Mutations at the interface of a nanobody modelled against MBF1

The target was transcription factor MBF1 from Pleistophoridae, possibly a single domain of it: MSDQDTKPLIIKKYVKKSVKQEEEVSRLVKLDVKGTKIMVHARENMKMTQKDLAGKINKPVSVVRDIEKGEEVERSVVEMVEKTLGVKVLGGK

The starting design was a nanobody of 114 residues: QVQLVESGGGLVQVGGSLRLSCVVSGSIRSFNQIGWYRQAPGKRREMVADIHVIDDTDYAGSVKGRFTISRDNAKKTSYLQMNNVKPEDTGVYYCRLGYYDPYWGQGTQVTVSS

Here is the predicted structure of the unmutated complex.
């Protein structure tokens, strides 16, 4: 019913990038305690090591390790993690 | 292939209870986030409840305290317990697997009558 053409809708979103996005180039985020738990358990539920996940997002393993410790990281890297794991890890409620 | 099948819908009286089930089958890589959405005639599909891999739950304000989401990881099944149902709970209930590029079920009708 509503699951067709979701990819074209997503493509339209990305095409509408704006100049404001450039002003937020260096946005750093941290996962809270809940977010790190979700990330670790989601990764383990998929039977992935930190190195496996790092490979999937094309980053050094230290980046994944640091995110799971709750250290600051670029928002874009967390979004790659969320896409790979199929789960939201950044807080929002 | 991945398939989501909802069941348990039907007719229920105001103030009554109903339990919906969603069974996920096929070759899935993760069962990390599963949720329930609903759509009433003439309205947009809205989130009802969601549950993450660590059993963290989230609810729409309109159902909080009345509905409970749960899951059984071994059976790849999510449940939605609907208590104290109201006329506005009428609609087609869909389960959703994942966060990006989600899988959807076909839906099950819930009709609340007085």
């Amino acid at each position: 019913m509503s699951d067709q053409d979701t990819k074209p809708l997503i493509i339209k979103k990305y095409v509408k990038k704006s100049v404001k996005q450039e002003e937020e180039v260096s946005r750093l985020v941290k996962l809270d305690v809940k977010g790190t738990k979700i990330m670790v358990h989601a990764r383990e539920n998929m039977k992935m090591t930190q190195k496996d996940l790092a490979g999937k997002i094309n980053k050094p393993v230290s980046v994944v390790r640091d995110i799971e410790k709750g250290e600051e990281v670029e928002r874009s890297v967390v979004e790659m993690v969320e896409k790979t794991l199929g789960v939201k890890v950044l807080g929002g409620k | 292939q991945v398939q989501l099948v909802e069941s348990g819908g039907g007719l229920v009286q105001v103030g009554g209870s109903l339990r919906l089930s969603c069974v996920v089958s096929g070759s899935i890589r993760s069962f990390n986030q599963i949720g329930w959405y609903r759509q009433a005639p003439g309205k947009r599909r809205e989130m009802v409840a969601d549950i993450h891999v660590i059993d963290d739950t989230d609810y729409a304000g309109s159902v909080k305290g009345r509905f409970t989401i749960s899951r059984d990881n071994a059976k790849k099944t999510s449940y939605l317990q609907m208590n104290n149902v109201k006329p506005e709970d009428t609609g087609v209930y869909y389960c959703r697997l994942g966060y990006y590029d989600p899988y959807w079920g076909q839906g099950t009708q819930v009709t609340v009558s007085s």

The site comprised a target helix running through Lys34, Ile38, His41, Ala42, Asn45 and Met46, a helical stretch around Glu82, and the following loop, which includes Val87, Lys88 and Lys93. Both chains are numbered sequentially, without an antibody numbering scheme. Every structure and binding outcome described here was predicted by computation, not measured. Each candidate was made from, and compared with, the working design, meaning the best one up to that point. Mutations were always in the nanobody.

The first candidate changed Ile54 to Trp in CDR2, where the isoleucine lay against Lys37, Ile38 and His41 of the target. It ranked lower, and the model could not place it reliably. The broad indole ring may have been a poor match for a helix surface that accommodated a compact aliphatic group.

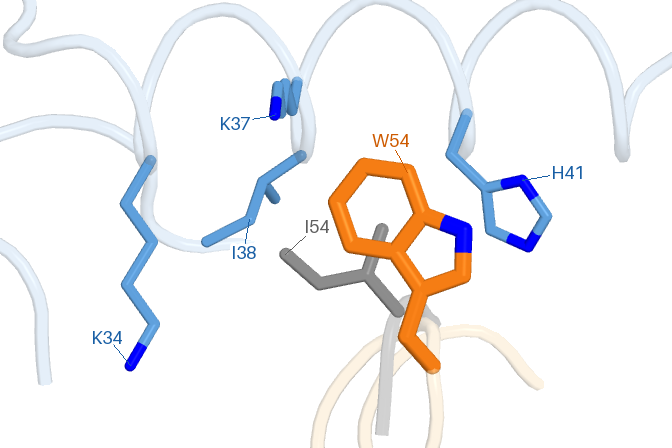
Ile54 to Trp near target Lys37, Ile38 and His41, with the old side chain gray, the new one orange and target residues blue, as in all close-ups. Here and below, any dashes link polar atoms that lie close in one sampled model; only those that persist from model to model count as bonds in the text.

In CDR1, Gln33 touched the target's Val87 and hydrogen-bonded to the backbone of Lys88. Mutating Gln33 to Glu made binding less likely, by the model, and left the pose uncertain. Glutamate has nearly the same shape but cannot donate a hydrogen bond, and it may have put an unwelcome charge beside the target's backbone.

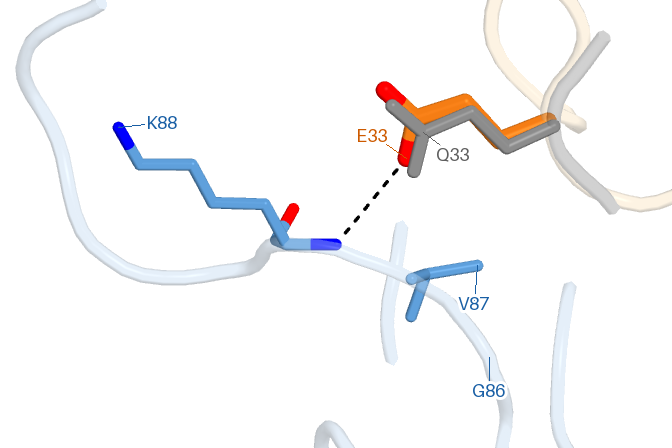
Gln33 to Glu beside target Gly86, Val87 and Lys88.

The next mutation was Tyr99 to Arg, at a CDR3 residue resting on the target's Val87 and Lys88. This candidate ranked lower and had no dependable bound arrangement. A positive charge so near Lys88 could have been repelled.

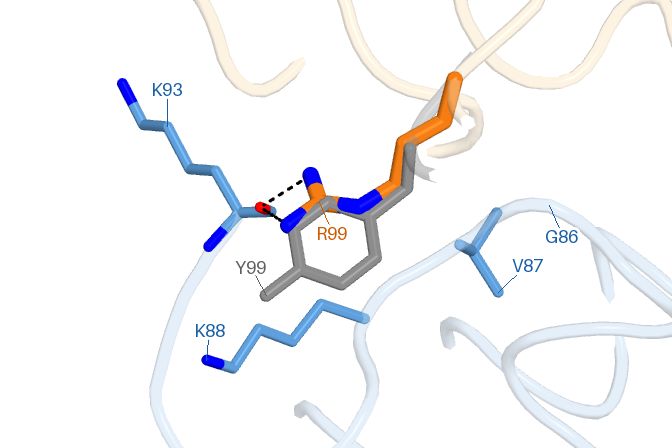
Tyr99 to Arg near target Val87, Lys88 and Lys93.

Tyr99 to Gln offered the same target pair, Val87 and Lys88, a neutral polar side chain. The ranking was about the same, and the tyrosine stayed. Glutamine kept both contacts, suggesting that a ring was unnecessary and that arginine's charge had been the likelier problem.

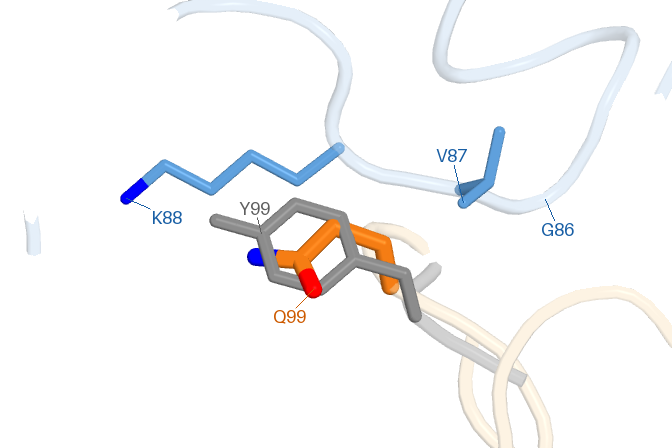
Tyr99 to Gln beside target Val87 and Lys88.

Arg29 to Ile altered a CDR1 residue that only grazed the target's Met46. The candidate ranked level with the working design and was not adopted. Isoleucine was just as peripheral, so it probably had little opportunity to bury its hydrophobic surface.

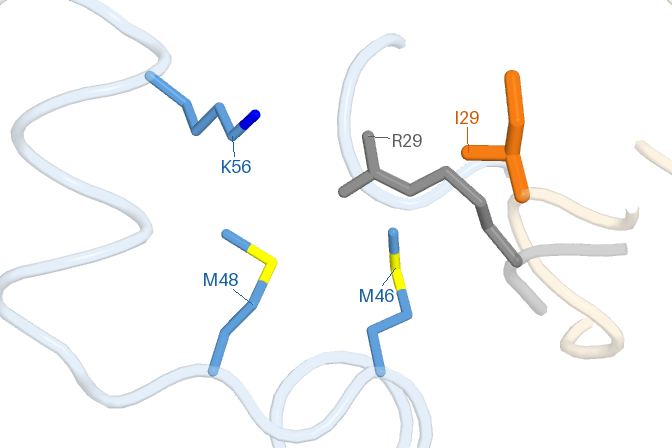
Arg29 to Ile near target Met46.

Val53 of CDR2 sat against His41, Ala42 and Asn45 on the target helix. With Val53 changed to Ala, the nanobody was less likely to bind, by the model, and no trustworthy pose emerged. Removing the valine's methyl groups presumably left this patch underfilled.

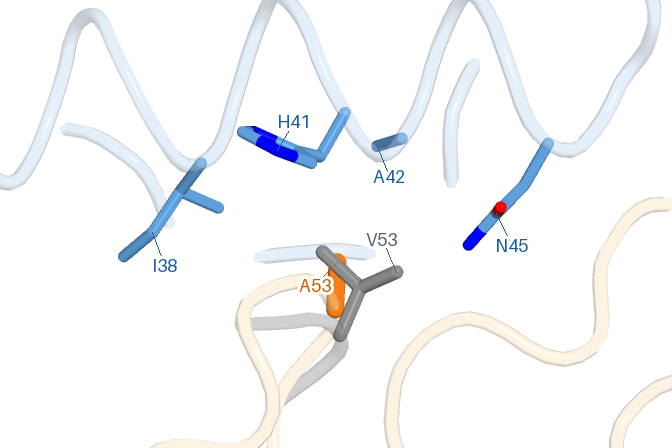
Val53 to Ala facing target His41, Ala42 and Asn45.

Val53 to Met put a longer, flexible side chain at the same spot beside target His41, Ala42 and Asn45. It too ranked lower, with its placement unresolved. Since both shortening and lengthening were unfavorable, the short, branched shape of valine appeared to matter.

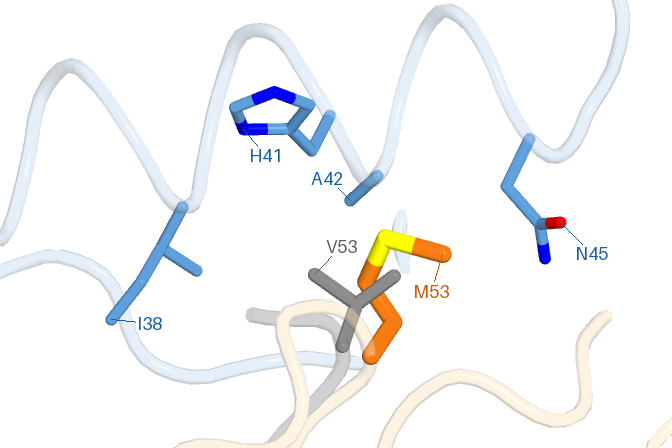
Val53 to Met facing target His41, Ala42 and Asn45.

Another candidate changed Asn32 to Lys in CDR1. The asparagine touched the target's Ala42 and Val87 and formed hydrogen bonds with Asn45 and the backbone of Leu85. The mutant ranked far lower and could not be positioned with confidence. A short amide both donates and accepts hydrogen bonds, and a long, charged lysine was probably unable to reproduce that link between helix and loop.

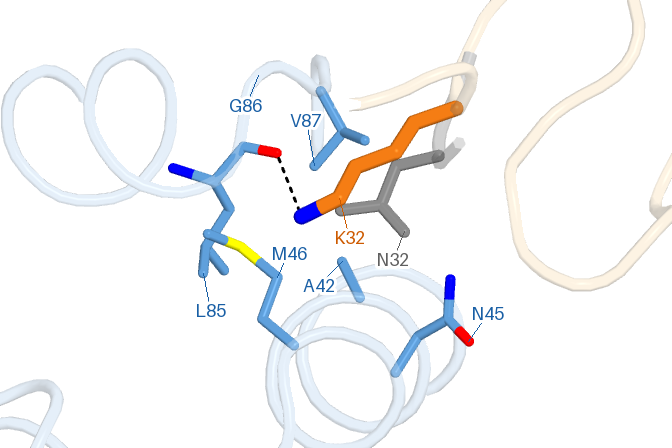
Asn32 to Lys among target Ala42, Asn45, Leu85 and Val87.

In CDR3, Tyr100 lay against the target's Glu82 and Lys83 and hydrogen-bonded to Glu82. Changing Tyr100 to Arg produced a candidate that ranked far higher, and it became the working design. Arginine retained contact with both residues and reached target Glu79, forming salt bridges with Glu79 and Glu82. The nanobody's Tyr99 also came against Glu82, and its Asp101 against Lys83. Charge complementarity was the likely cause: arginine faced acidic residues here, whereas at position 99 it had been introduced beside a lysine.

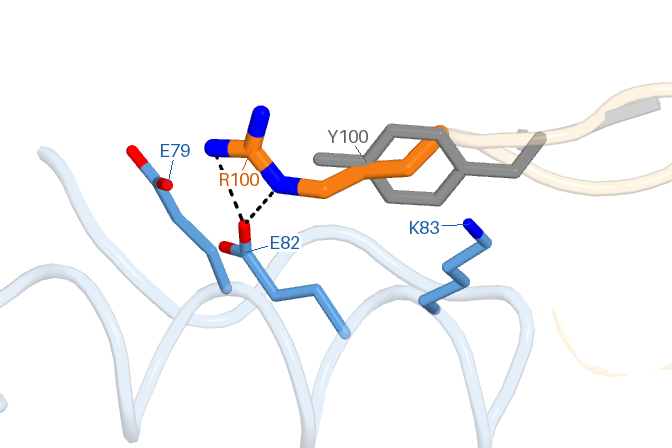
Tyr100 to Arg beside target Glu79, Glu82 and Lys83.

In the design carrying Arg100, Val53 contacted target Ile38 as well as His41, Ala42 and Asn45. Val53 to Tyr made binding much less likely, by the model. Tyrosine kept His41 and Asn45 but lost Ile38 and Ala42, although the nanobody's Ser30 gained a hydrogen bond to the backbone of target Leu85. The ring seemed too large to settle against the nonpolar part of the patch.

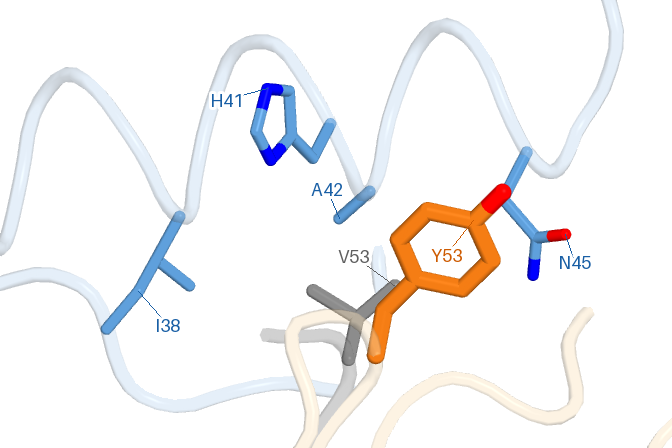
Val53 to Tyr against target Ile38, His41, Ala42 and Asn45.

Val53 to Leu added a single carbon to the side chain facing target Ile38, His41, Ala42 and Asn45. The candidate ranked far below the working design. Like tyrosine, leucine reached only His41 and Asn45, and the same Ser30 bond appeared. The nanobody's Asn32 also lost a hydrogen bond that it had been making to the backbone of target Ala42. Hydrophobicity alone was apparently insufficient, and even a modest increase in size may have disturbed the neighboring residue.

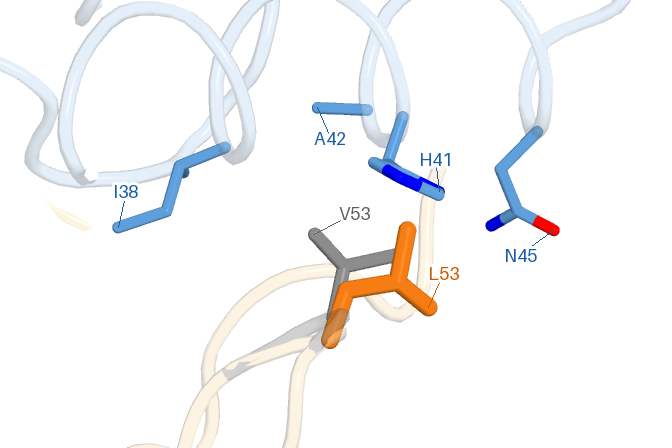
Val53 to Leu against target Ile38, His41, Ala42 and Asn45.

Asp56 to Asn removed the charge from a CDR2 residue that formed a salt bridge with the target's Lys34. The ranking hardly moved, and aspartate was retained. Asparagine still touched Lys34, without the salt bridge. Elsewhere, the backbone of nanobody Phe31 gained a hydrogen bond to target Asn45, while nanobody His52 lost contact with target Ile38. Either the ion pair contributed little or these shifts offset its loss.

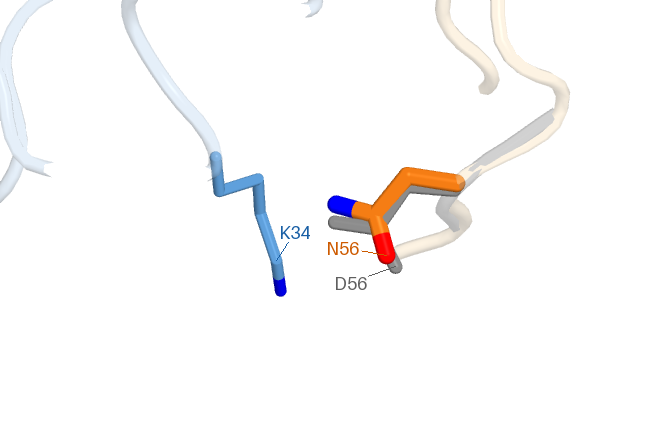
Asp56 to Asn beside target Lys34.

Ile54, which now rested on target Ile38 and His41, was next changed to Arg. By the model, this nanobody was far less likely to bind, and its pose was unreliable. The mutation probably sacrificed a close nonpolar fit while bringing positive charge toward the target's Lys34 and Lys37.

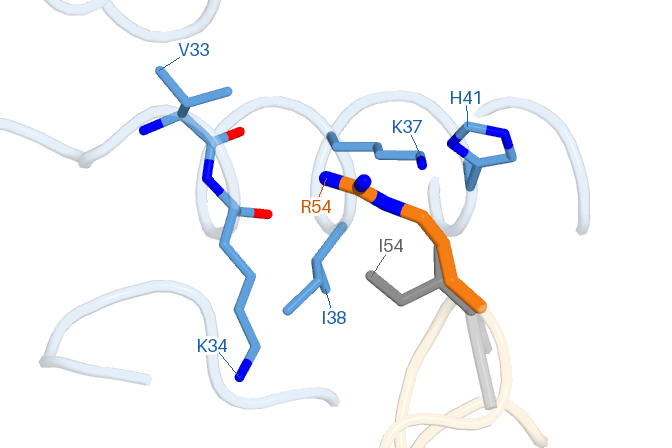
Ile54 to Arg, laid onto the earlier design's pose, near target Lys34, Lys37, Ile38 and His41.

Ile54 to His replaced the same contact with target Ile38 and His41 by a small polar ring. This candidate ranked far lower, again without a credible placement. Taken with the tryptophan and arginine results, it suggested a preference for a branched aliphatic side chain over flat or polar ones.

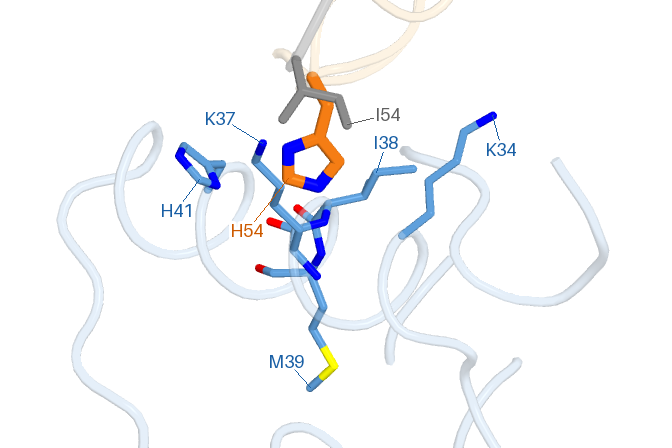
Ile54 to His, laid onto the earlier design's pose, near target Lys37, Ile38 and His41.

Tyr99 to Phe removed the hydroxyl from a residue now touching target Glu82, Val87 and Lys88. Binding was about as likely as before, by the model, and the mutation was not kept. Phenylalanine preserved those contacts, and the hydrogen bond from nanobody Ser30 to the target's Leu85 backbone appeared. The hydroxyl seemed dispensable, consistent with a position that tolerated different neutral side chains.

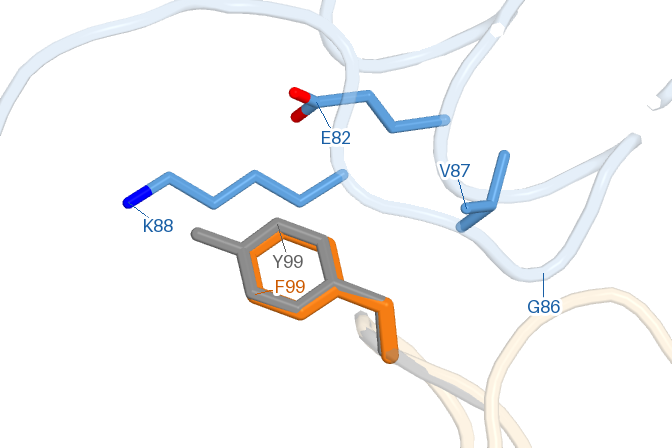
Tyr99 to Phe beside target Glu82, Val87 and Lys88.

In CDR2, His52 lay against the target's Ile38 and Val87. The candidate with His52 changed to Asn ranked higher and became the working design, with Arg100 carried along. Asparagine only brushed Ile38 and Val87, so its own contacts did not explain the gain. However, the nanobody's Asp50 formed a salt bridge with target Lys93, its Asp58 came against the same lysine, and its Phe31 backbone hydrogen-bonded to target Asn45. The smaller side chain may have let the surrounding loops settle more favorably.

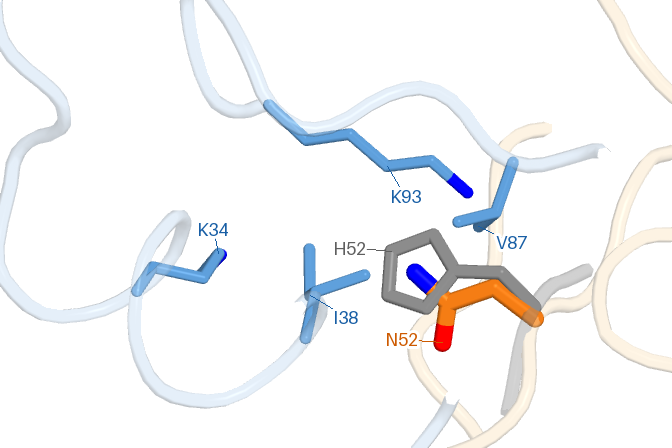
His52 to Asn near target Ile38, Val87 and Lys93.

Phe31 to Arg altered the CDR1 residue whose backbone made that hydrogen bond to target Asn45. The candidate ranked much lower, and the model found no convincing pose. A backbone contact does not account for such dependence on the side chain; the phenylalanine may have been supporting the shape of CDR1.

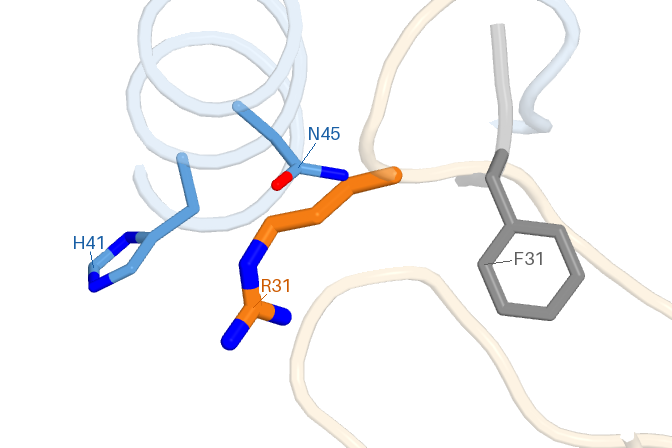
Phe31 to Arg, laid onto the earlier design's pose, near target His41 and Asn45.

Gly98 to Ala added a methyl group to a CDR3 residue in faint contact with the target's Gly86. It ranked about the same and was not carried forward. Alanine sat more fully against Gly86, and nanobody Tyr99 gained a backbone-to-backbone hydrogen bond with that residue. There appeared to be room for the methyl, but the added contacts brought no clear predicted benefit.

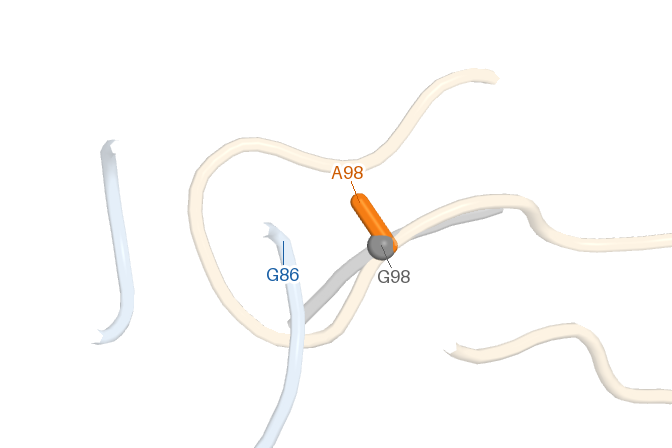
Gly98 to Ala beside target Gly86.

Asn32 to Met replaced the amide that hydrogen-bonded to target Asn45 and the backbones of Ala42 and Leu85, and also touched Val87. The model made this candidate far less likely to bind. Methionine lay against target Met46, Leu85 and Gly86 without those hydrogen bonds. The nanobody's Gln33 gained a backbone bond to Gly86, and its Val53 gained Ile38 and Val87 but lost Asn45. The Phe31 bond to Asn45 and the Asp50 salt bridge to Lys93 also disappeared. As with lysine, a longer side chain seemed unable to replace the asparagine's polar network.

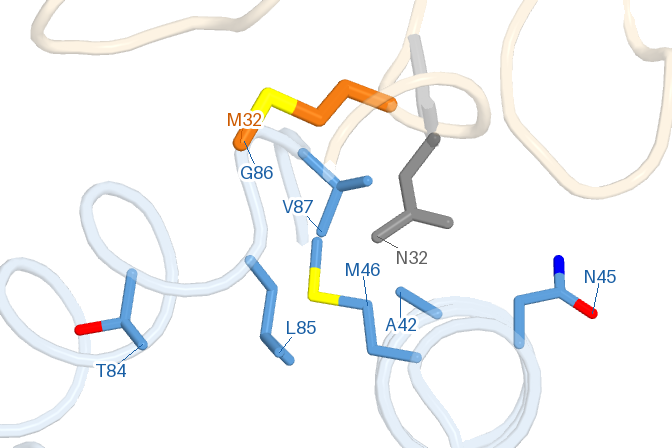
Asn32 to Met among target Ala42, Asn45, Met46, Leu85 and Gly86.

The best design overall combined Tyr100 to Arg with His52 to Asn. It ranked far higher than the starting design, and its interface was predicted with confidence. Its sequence was: QVQLVESGGGLVQVGGSLRLSCVVSGSIRSFNQIGWYRQAPGKRREMVADINVIDDTDYAGSVKGRFTISRDNAKKTSYLQMNNVKPEDTGVYYCRLGYRDPYWGQGTQVTVSS

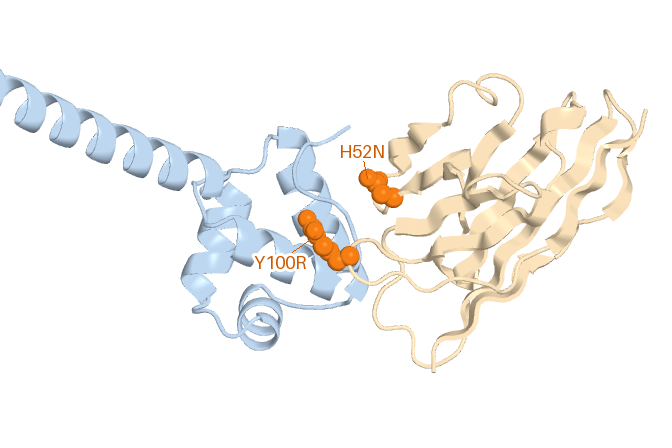
The final complex, with the target pale blue, the nanobody pale orange, and the side chains of Asn52 and Arg100 as orange spheres.

The predictions favored a binder that fitted the target helix closely and hydrogen-bonded to the adjoining loop. On the nanobody, this meant a short amide at position 32 to join target Ala42, Asn45 and Leu85, a neutral glutamine at 33 for the Lys88 backbone, and phenylalanine retained at 31. Against the helix from Lys37 to Asn45, they favored the compact, branched side chains of Val53 and Ile54, with asparagine preferred to histidine at 52. Arginine at 100, facing target Glu79 and Glu82, gave the largest predicted gain. Aspartates at 50, 56 and 58 met target Lys34 and Lys93, although the charge at 56 appeared optional.

Nanobody positions 29 and 98 tolerated the substitutions tried, and 99 accepted neutral alternatives. The predictions argued against shrinking or enlarging Val53, rings or positive charge at 54, long side chains at 32, glutamate at 33, and arginine at 31 or 99.